Side-chain swaps in a minibinder against a DUF4440 domain-containing protein

The target was a DUF4440 domain-containing protein from Actinomycetes.

Target sequence: MSTTDRVAAGPAVDDPAVHAEVAAAFARYEAALVAGDQAVLNESFWASPDTVRFGIADHQQGIDELRAWRATQGPLDGRDTHDTRITTFGTDTAVVTTLFRYPGRPVVGRQSQTWVRMSVGWRIVSAHVSEIGSAST

Starting binder sequence: MFSKKEKKKIFKKAIKEFKKYFKEEGLKELKEEDFKKLKLVPISDNKAVVNLYVDDDKYQAYFTIKGDDWTVLVSEGRNG

Predicted starting complex, target first:
């Protein structure tokens, strides 16, 4: 096989314009988490029965469970994110990972999100949140 | 969504799990007055959240129920 065959092997990675779009969507979502802006948080998730969130202590399957669960949540005051990484694939898919913590808590949170550009904009289709528990103080 | 009997069982289990969580985390001993305002919020036909407020902090018990298989986990209300 020639190395000059057509480029059908994979998508463009980290196109600057696409990356910027996802970064803005992620920043908007994170600000909404801190503020407890449930409208923005619910809008950020894909409105589908196939949307999934694995939380630190729970699991929501589908947008209806996500919305009902979100209604039980408040602002995440003091949430501090760091080491955020965004990778885009083609024009319509991205993975965002970040670490997070709260002041005075000795655990490190980890969040992984898959974002897809839907007809209505970028939406989280899958999310996973975990903590590394402290074995001792 | 949840029957009256199911809700009673959920509250009873939630109180037990909150007491366990507070003991394991080295937090204060929970008293009867701490549970007077527990609220169950249904998520789906088999999932619920029970909210507990102690001082200025929020704690949540997350229930997933499939027949006799009950999963209950407690977290401080930062499960974002």
């Amino acid at each position: 096989m020639s190395t000059t065959d057509r480029v059908a092997a994979g998508p463009a990675v980290d196109d600057p314009a696409v990356h910027a779009e996802v970064a803005a969507a992620f920043a908007r979502y994170e600000a909404a988490l801190v503020a407890g802006d449930q409208a923005v948080l619910n809008e950020s998730f894909w409105a589908s029965p196939d949307t999934v969130r694995f939380g630190i202590a729970d699991h929501q399957q589908g947008i209806d469970e996500l919305r009902a669960w979100r209604a039980t949540q408040g602002p995440l005051d003091g949430r501090d994110t760091h080491d955020t990484r965004i990778t885009t694939f083609g024009t319509d898919t991205a993975v965002v990972t970040t670490l997070f913590r709260y002041p005075g808590r000795p655990v490190v949170g980890r969040q992984s999100q898959t974002w897809v550009r839907m007809s209505v904009g970028w939406r989280i289709v899958s999310a996973h949140v975990s903590e590394i528990g402290s074995a001792s103080t | 969504m949840f029957s009256k009997k199911e809700k009673k069982k959920i509250f009873k289990k939630a109180i037990k799990e909150f007491k366990k969580y507070f003991k394991e985390e080295g937090l204060k001993e929970l008293k009867e007055e701490d549970f007077k305002k527990l609220k169950l919020v249904p998520i789906s036909d088999n999932k619920a959240v029970v909210n507990l407020y102690v001082d200025d902090d929020k704690y949540q018990a997350y229930f997933t129920i499939k027949g006799d298989d009950w999963t209950v986990l407690v977290s401080e209300g930062r499960n974002g």

Every structure and outcome described here was a computational prediction, not an experimental measurement.

The first mutant, I43Y, was strongly disfavored by the calculation. In the binder's first strand, I43 had rested against target E65, A68 and W69, whereas the tyrosine version could not be placed reliably on the target. A large aromatic ring was probably too much for the space beside this helix. The starting design remained the current lead.

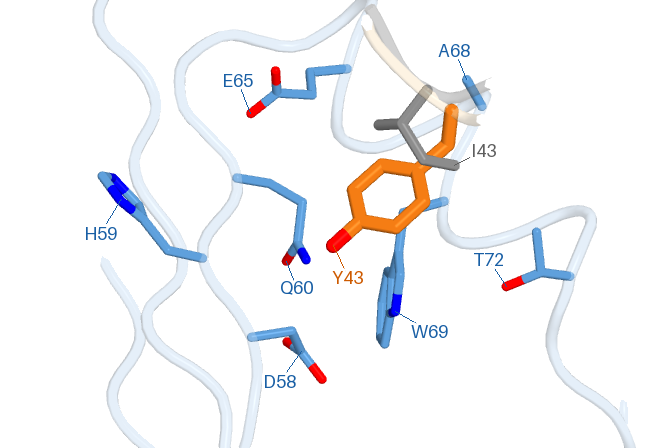
I43Y beside target E65, A68 and W69, with the old side chain gray, the new one orange and target residues blue. Each close-up shows one of several predicted models, with close polar atoms joined by dashes; a bond that most other predictions lack is treated as absent in the text.

With L73V, S75H and R78K, the modelled interface improved, and this mutant became the current lead. On the fourth strand, V73 kept leucine's contact with target A57. S75 had only grazed that alanine, but histidine lay against target I56 and A57 and hydrogen-bonded to target E131. In the following loop, R78 had sat near the target's like-charged R105; lysine avoided it, stayed against target Y102, and reached target L76 and the backbone of D77. Fuller packing and less repulsion may both have helped.

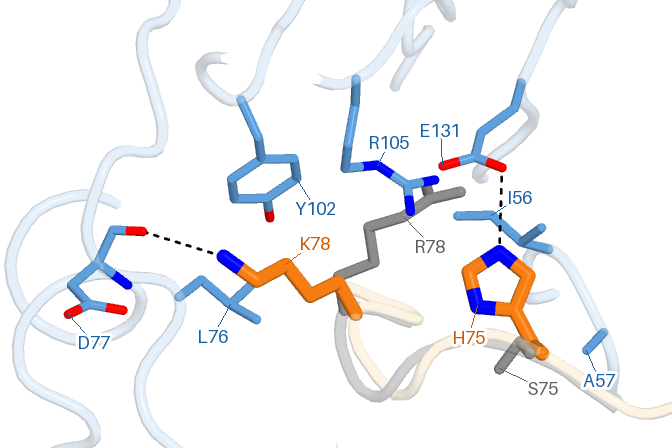
R78K and S75H with target I56, A57, D77, Y102, R105 and E131.

The combination of I43L, N51K and E76L was expected to be a much weaker binder. It reshaped the side chain lying against target A68 and W69, put a charge near target T72, and removed the glutamate that paired with target R105. No dependable bound structure emerged, so the responsible swap could not be identified.

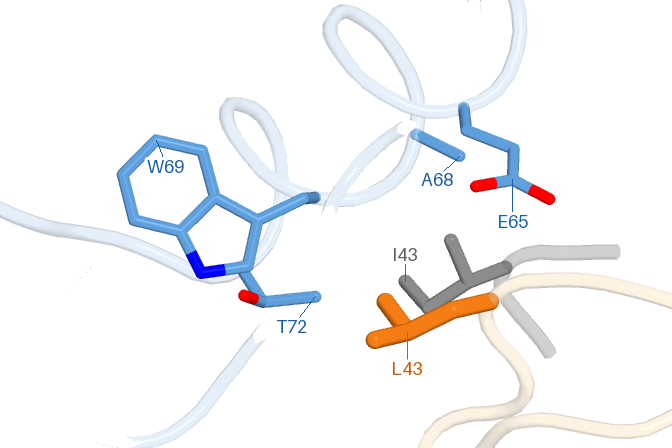
I43L near target E65, A68, W69 and T72.

V41T, Y62W and E76W together were disfavored. T41 touched target T72 as valine had. On the third strand, W62 kept tyrosine's contacts with target A57 and D58 and added W69, but lost a hydrogen bond to target Q73. W76 exchanged the salt bridge to target R105 for packing against it and Y102. The added aromatic surface apparently did not make up for the changes, even though binder K78 gained a salt bridge to target D77.

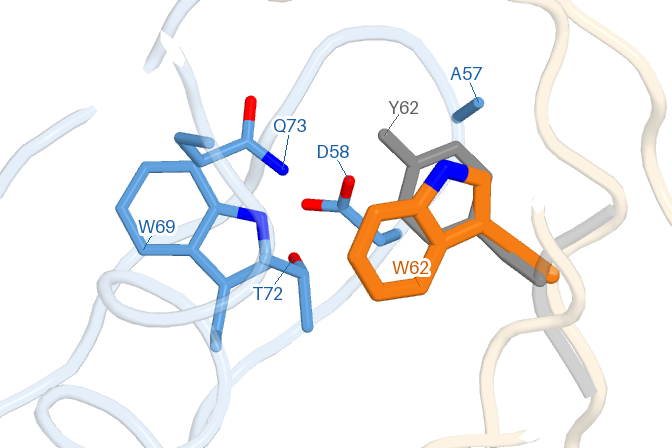
Y62W among target A57, D58, W69 and Q73.

Under H75F, E76F and N79T, the modelled interface deteriorated. F75 packed broadly but could not hydrogen-bond to target E131, and F76 held target R105 only through a backbone hydrogen bond. Binder N79 had hydrogen-bonded to target R53, D58 and the I56 backbone, while the shorter threonine made only glancing contacts. Lost polar bonds were a plausible cause, although binder K78 again paired with target D77.

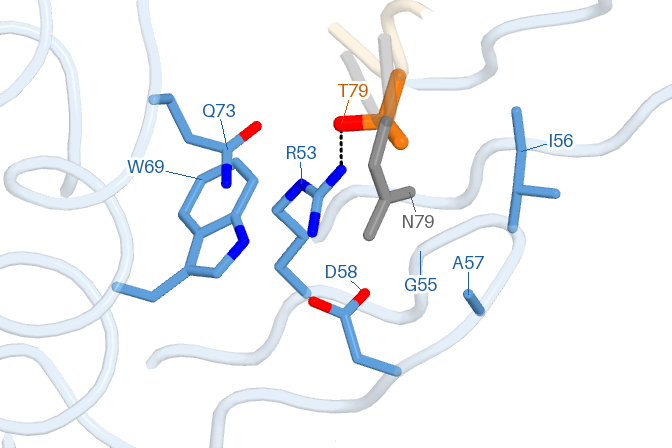
N79T with target R53, I56, D58, W69 and Q73.

A mutant carrying K47Y, K58M and E76K was heavily disfavored by the calculation, which found no convincing way to seat it. On the second strand, K47 had formed a salt bridge with target E65 and a hydrogen bond to the target's H59 backbone; binder K58 had bonded to the backbone of target T72. Removing both amines while facing target R105 with a positive charge probably spoiled the electrostatic match.

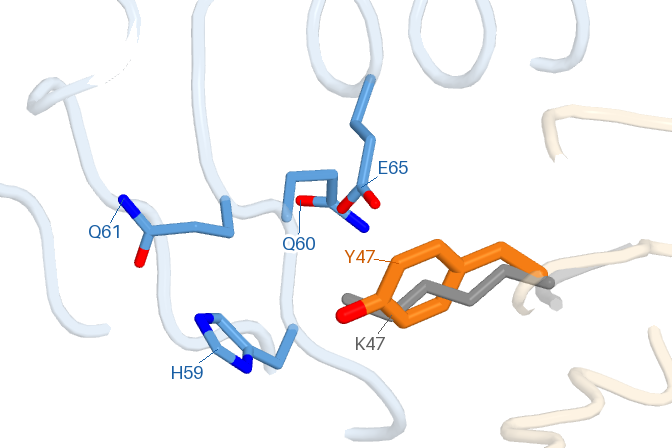
K47Y laid onto the earlier design's pose, near target H59, Q60, Q61 and E65.

V73K, H75K and N79D gave a far weaker predicted binder. Both lysines preserved their predecessors' packing, but the hydrogen bond to target E131 disappeared, as did binder K78's bond to the target's D77 backbone. D79 formed a salt bridge with target R53 while also lying close to the acidic target D58. A neutral amide may suit this mixed-charge site better, though the swap was not tested alone.

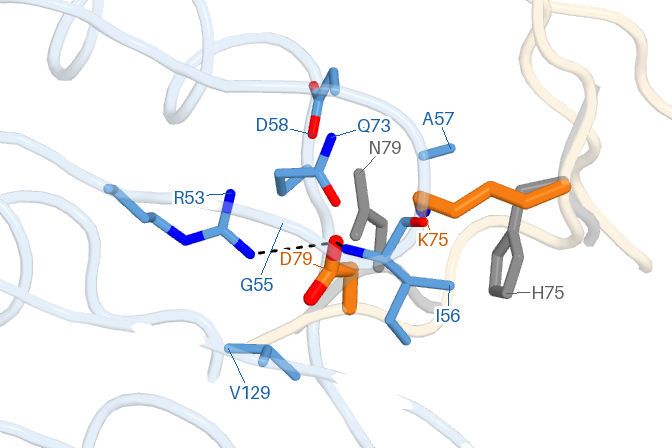
N79D and H75K with target R53, I56, A57 and D58.

With D34E, K58L and E76D, the modelled interface deteriorated sharply. Binder D34, in the second helix, had made no lasting target contact. Leucine could not reproduce lysine's hydrogen bond to the target's T72 backbone, and aspartate shortened the reach toward target R105. Without a trustworthy model of the complex, the cause stayed unresolved.

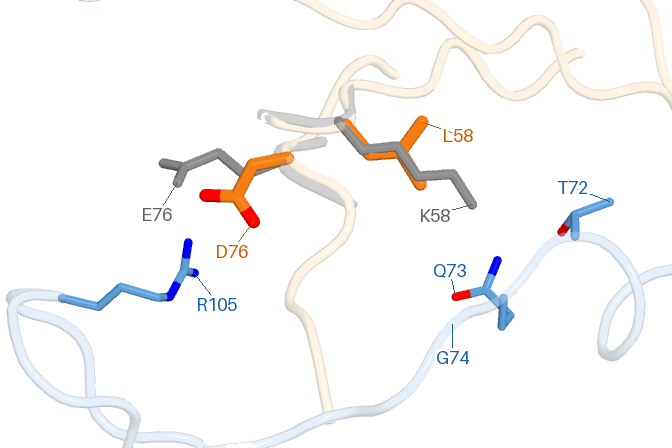
K58L and E76D superimposed on the earlier design's pose, with target T72, Q73, G74 and R105.

N46T, Q60N and E76P were favored by the calculation and passed into the current lead. All three binder positions lost contact: T46 drew away from target E65, N60 gave up hydrogen bonds to target T72 and Q73, and P76 surrendered the salt bridge to target R105. Binder H75 also stopped packing against target A57. The gains lay in the binder's tail, where K78 paired with target D77, N79 bonded to target Q73, and the G80 backbone bonded to target R79. Proline may have steered the tail by restricting the backbone, but its contribution was not isolated.

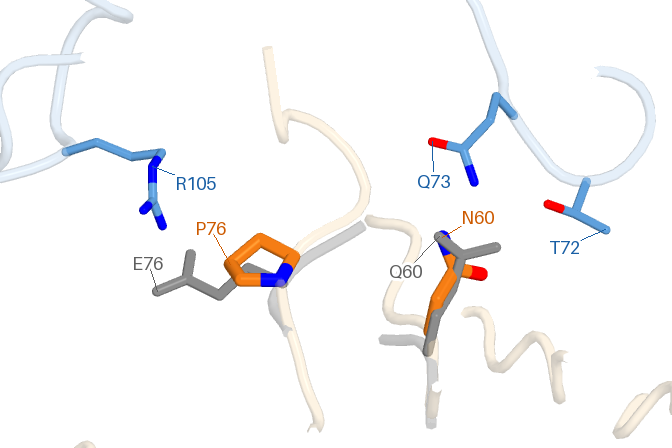
Q60N and E76P near target T72, Q73 and R105.

V73F alone was expected to weaken binding. Valine had sat against target A57, whereas phenylalanine scarcely met it, and binder N79 lost its hydrogen bond to target Q73. The rigid ring seemed to fit this spot less well than an aliphatic side chain.

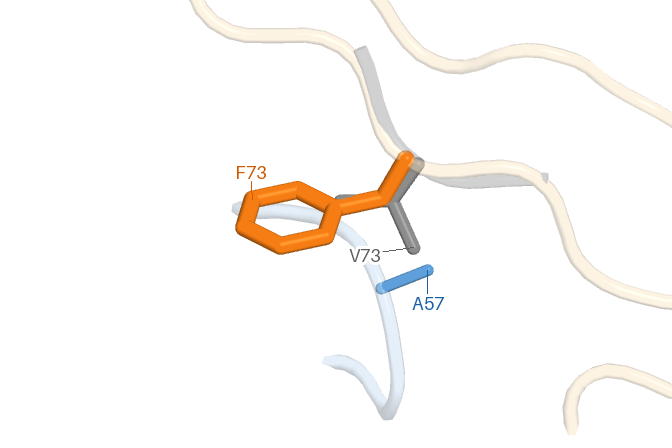
V73F beside target A57.

K58L, now on its own, improved the modelled interface and was carried forward. This third-strand position traded a hydrogen bond to the target's T72 backbone for packing against target Q73, while binder N51 took up a bond to that backbone. The likely benefit was extra packing with the polar partner still satisfied. The earlier result with K58L therefore probably reflected its companion swaps or the different background.

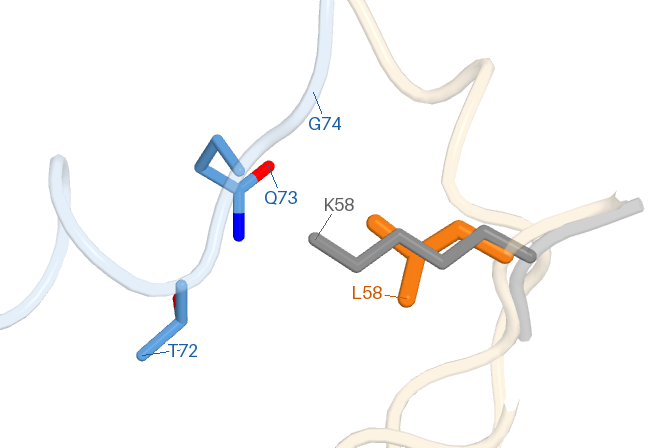
K58L with target T72, Q73 and G74.

Y62R was strongly disfavored. Arginine made a salt bridge with target D58 but gave up tyrosine's packing against target A57 and its hydrogen bond to target Q73. Some contacts appeared elsewhere, yet binder S44, N51 and H75 lost their hydrogen bonds to target E65, T72 and E131, respectively. The new charge pair appeared to come at the expense of the wider fit.

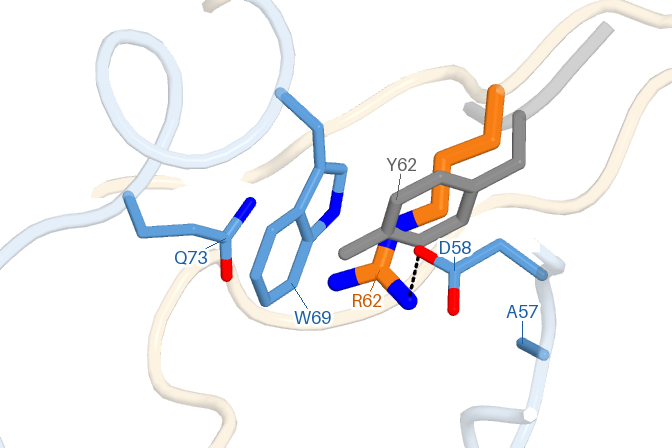
Y62R among target A57, D58, W69 and Q73.

K9E, F11L and V72I left predicted binding essentially unchanged and were not kept. Binder positions 9 and 11, in the first helix, and 72, in the fourth strand, had no persistent contact with the target before or after, consistent with the neutral result.

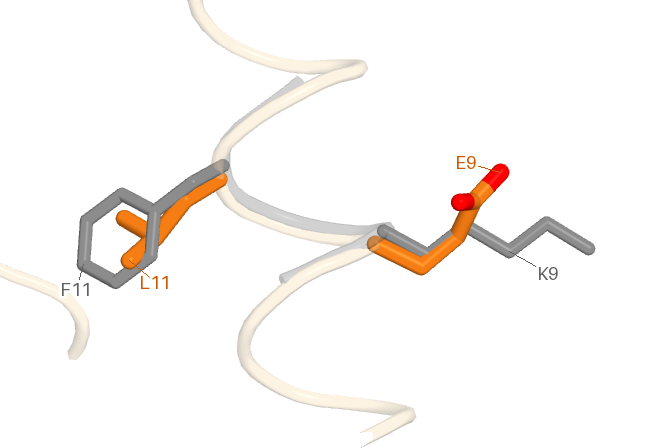
K9E and F11L, with no target residue near enough to be drawn.

With G77Y, the modelled interface deteriorated greatly. The loop glycine had only brushed target Q73 and L76; tyrosine packed against target G74 and L76 and hydrogen-bonded to that stretch of backbone. However, neighboring binder K78 lost both its hydrogen bond and its salt bridge to target D77, and binder S44 lost its bond to target E65. Glycine's small size or backbone freedom may have been what let the tail settle.

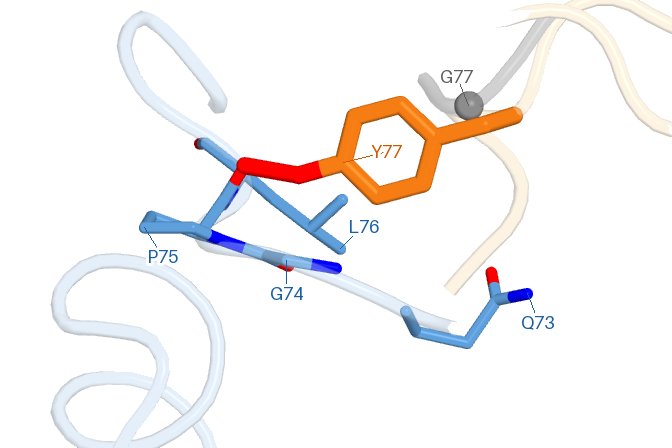
G77Y alongside target Q73, G74, P75 and L76.

The mutant with I43V, K47Y and N51D was expected to bind far more weakly, and its position on the target was uncertain. Valine offered less bulk to target A68 and W69, tyrosine removed the charge opposite target E65, and aspartate could not donate asparagine's hydrogen bond to the target's T72 backbone. Any of these could have mattered.

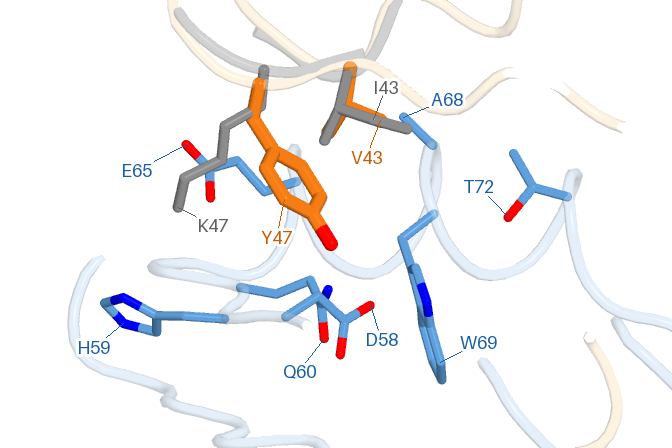
K47Y and I43V placed on the earlier design's pose, with target H59, E65, A68 and W69.

V49H was strongly disfavored by the calculation. On the second strand, histidine kept valine's contact with target T72 and added a hydrogen bond to it. Meanwhile, binder N51 lost its bond to that residue's backbone, and binder Y62 and N79 both lost theirs to target Q73. The larger, polar ring probably disturbed the close approach of the sheet to the target helix.

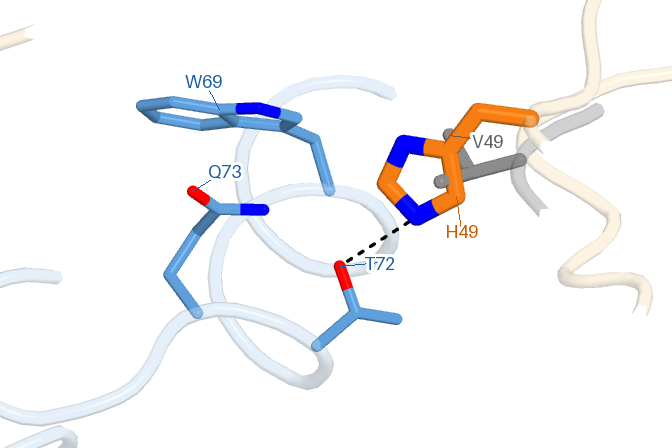
V49H near target W69, T72 and Q73.

Y21M, N60H and Y62H produced a weaker predicted binder, leaving the current lead in place. Binder position 21 had no stable target contact in either form. H60 bonded to the target's T72 backbone and lay against target Q73, while H62 kept tyrosine's packing but hydrogen-bonded to target D58 instead of Q73. Binder G80 lost its bond to target R79, though K78 and N79 of the binder gained contacts. These mixed changes did not clearly explain the outcome.

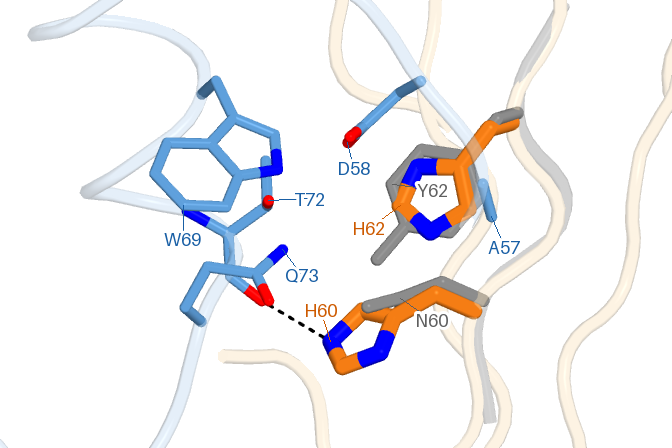
Y62H and N60H with target A57, D58, T72 and Q73.

The best design overall carried N46T, K58L, Q60N, L73V, S75H, E76P and R78K. Its interface was confidently modelled, and it was expected to be a much stronger binder than the starting design.

Final binder sequence: MFSKKEKKKIFKKAIKEFKKYFKEEGLKELKEEDFKKLKLVPISDTKAVVNLYVDDDLYNAYFTIKGDDWTVVVHPGKNG

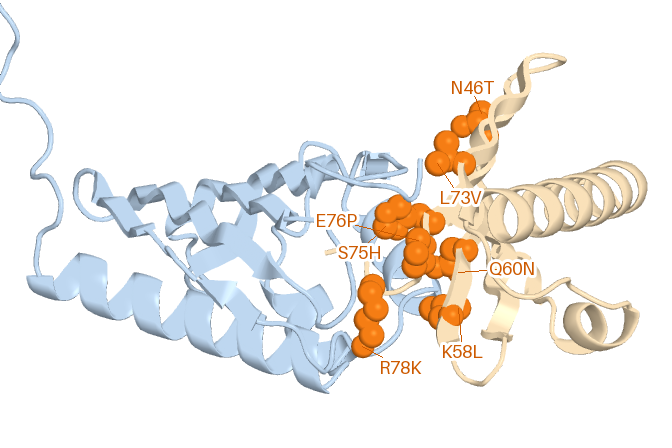
The whole final complex, with the target pale blue, the binder pale orange and the side chains that differ from the start as orange spheres.

Against the target's surface from E65 to Q73, the predictions favored aliphatic binder side chains: V41 and V49 on target T72, I43 on target A68 and W69, and L58 on target Q73. Polar binder residues bordered them, with S44 and a positive K47 engaging target E65 and N51 donating to the target's T72 backbone. Around target I56 to D58, the preferred binder had a compact V73 and rings that both packed and hydrogen-bonded, Y62 reaching target Q73 and H75 reaching target E131. Its tail combined P76, a small G77, a positive K78 for target D77 and a neutral amide at N79, though of these only the glycine was tested separately.

The calculation argued against bulky rings at binder positions 43, 49, 73 and 77 and arginine at 62, and, less conclusively, against replacing K47, H75 or N79. A new local contact was generally disfavored when it cost the hydrogen bonds that tied the rest of the sheet and tail to the target.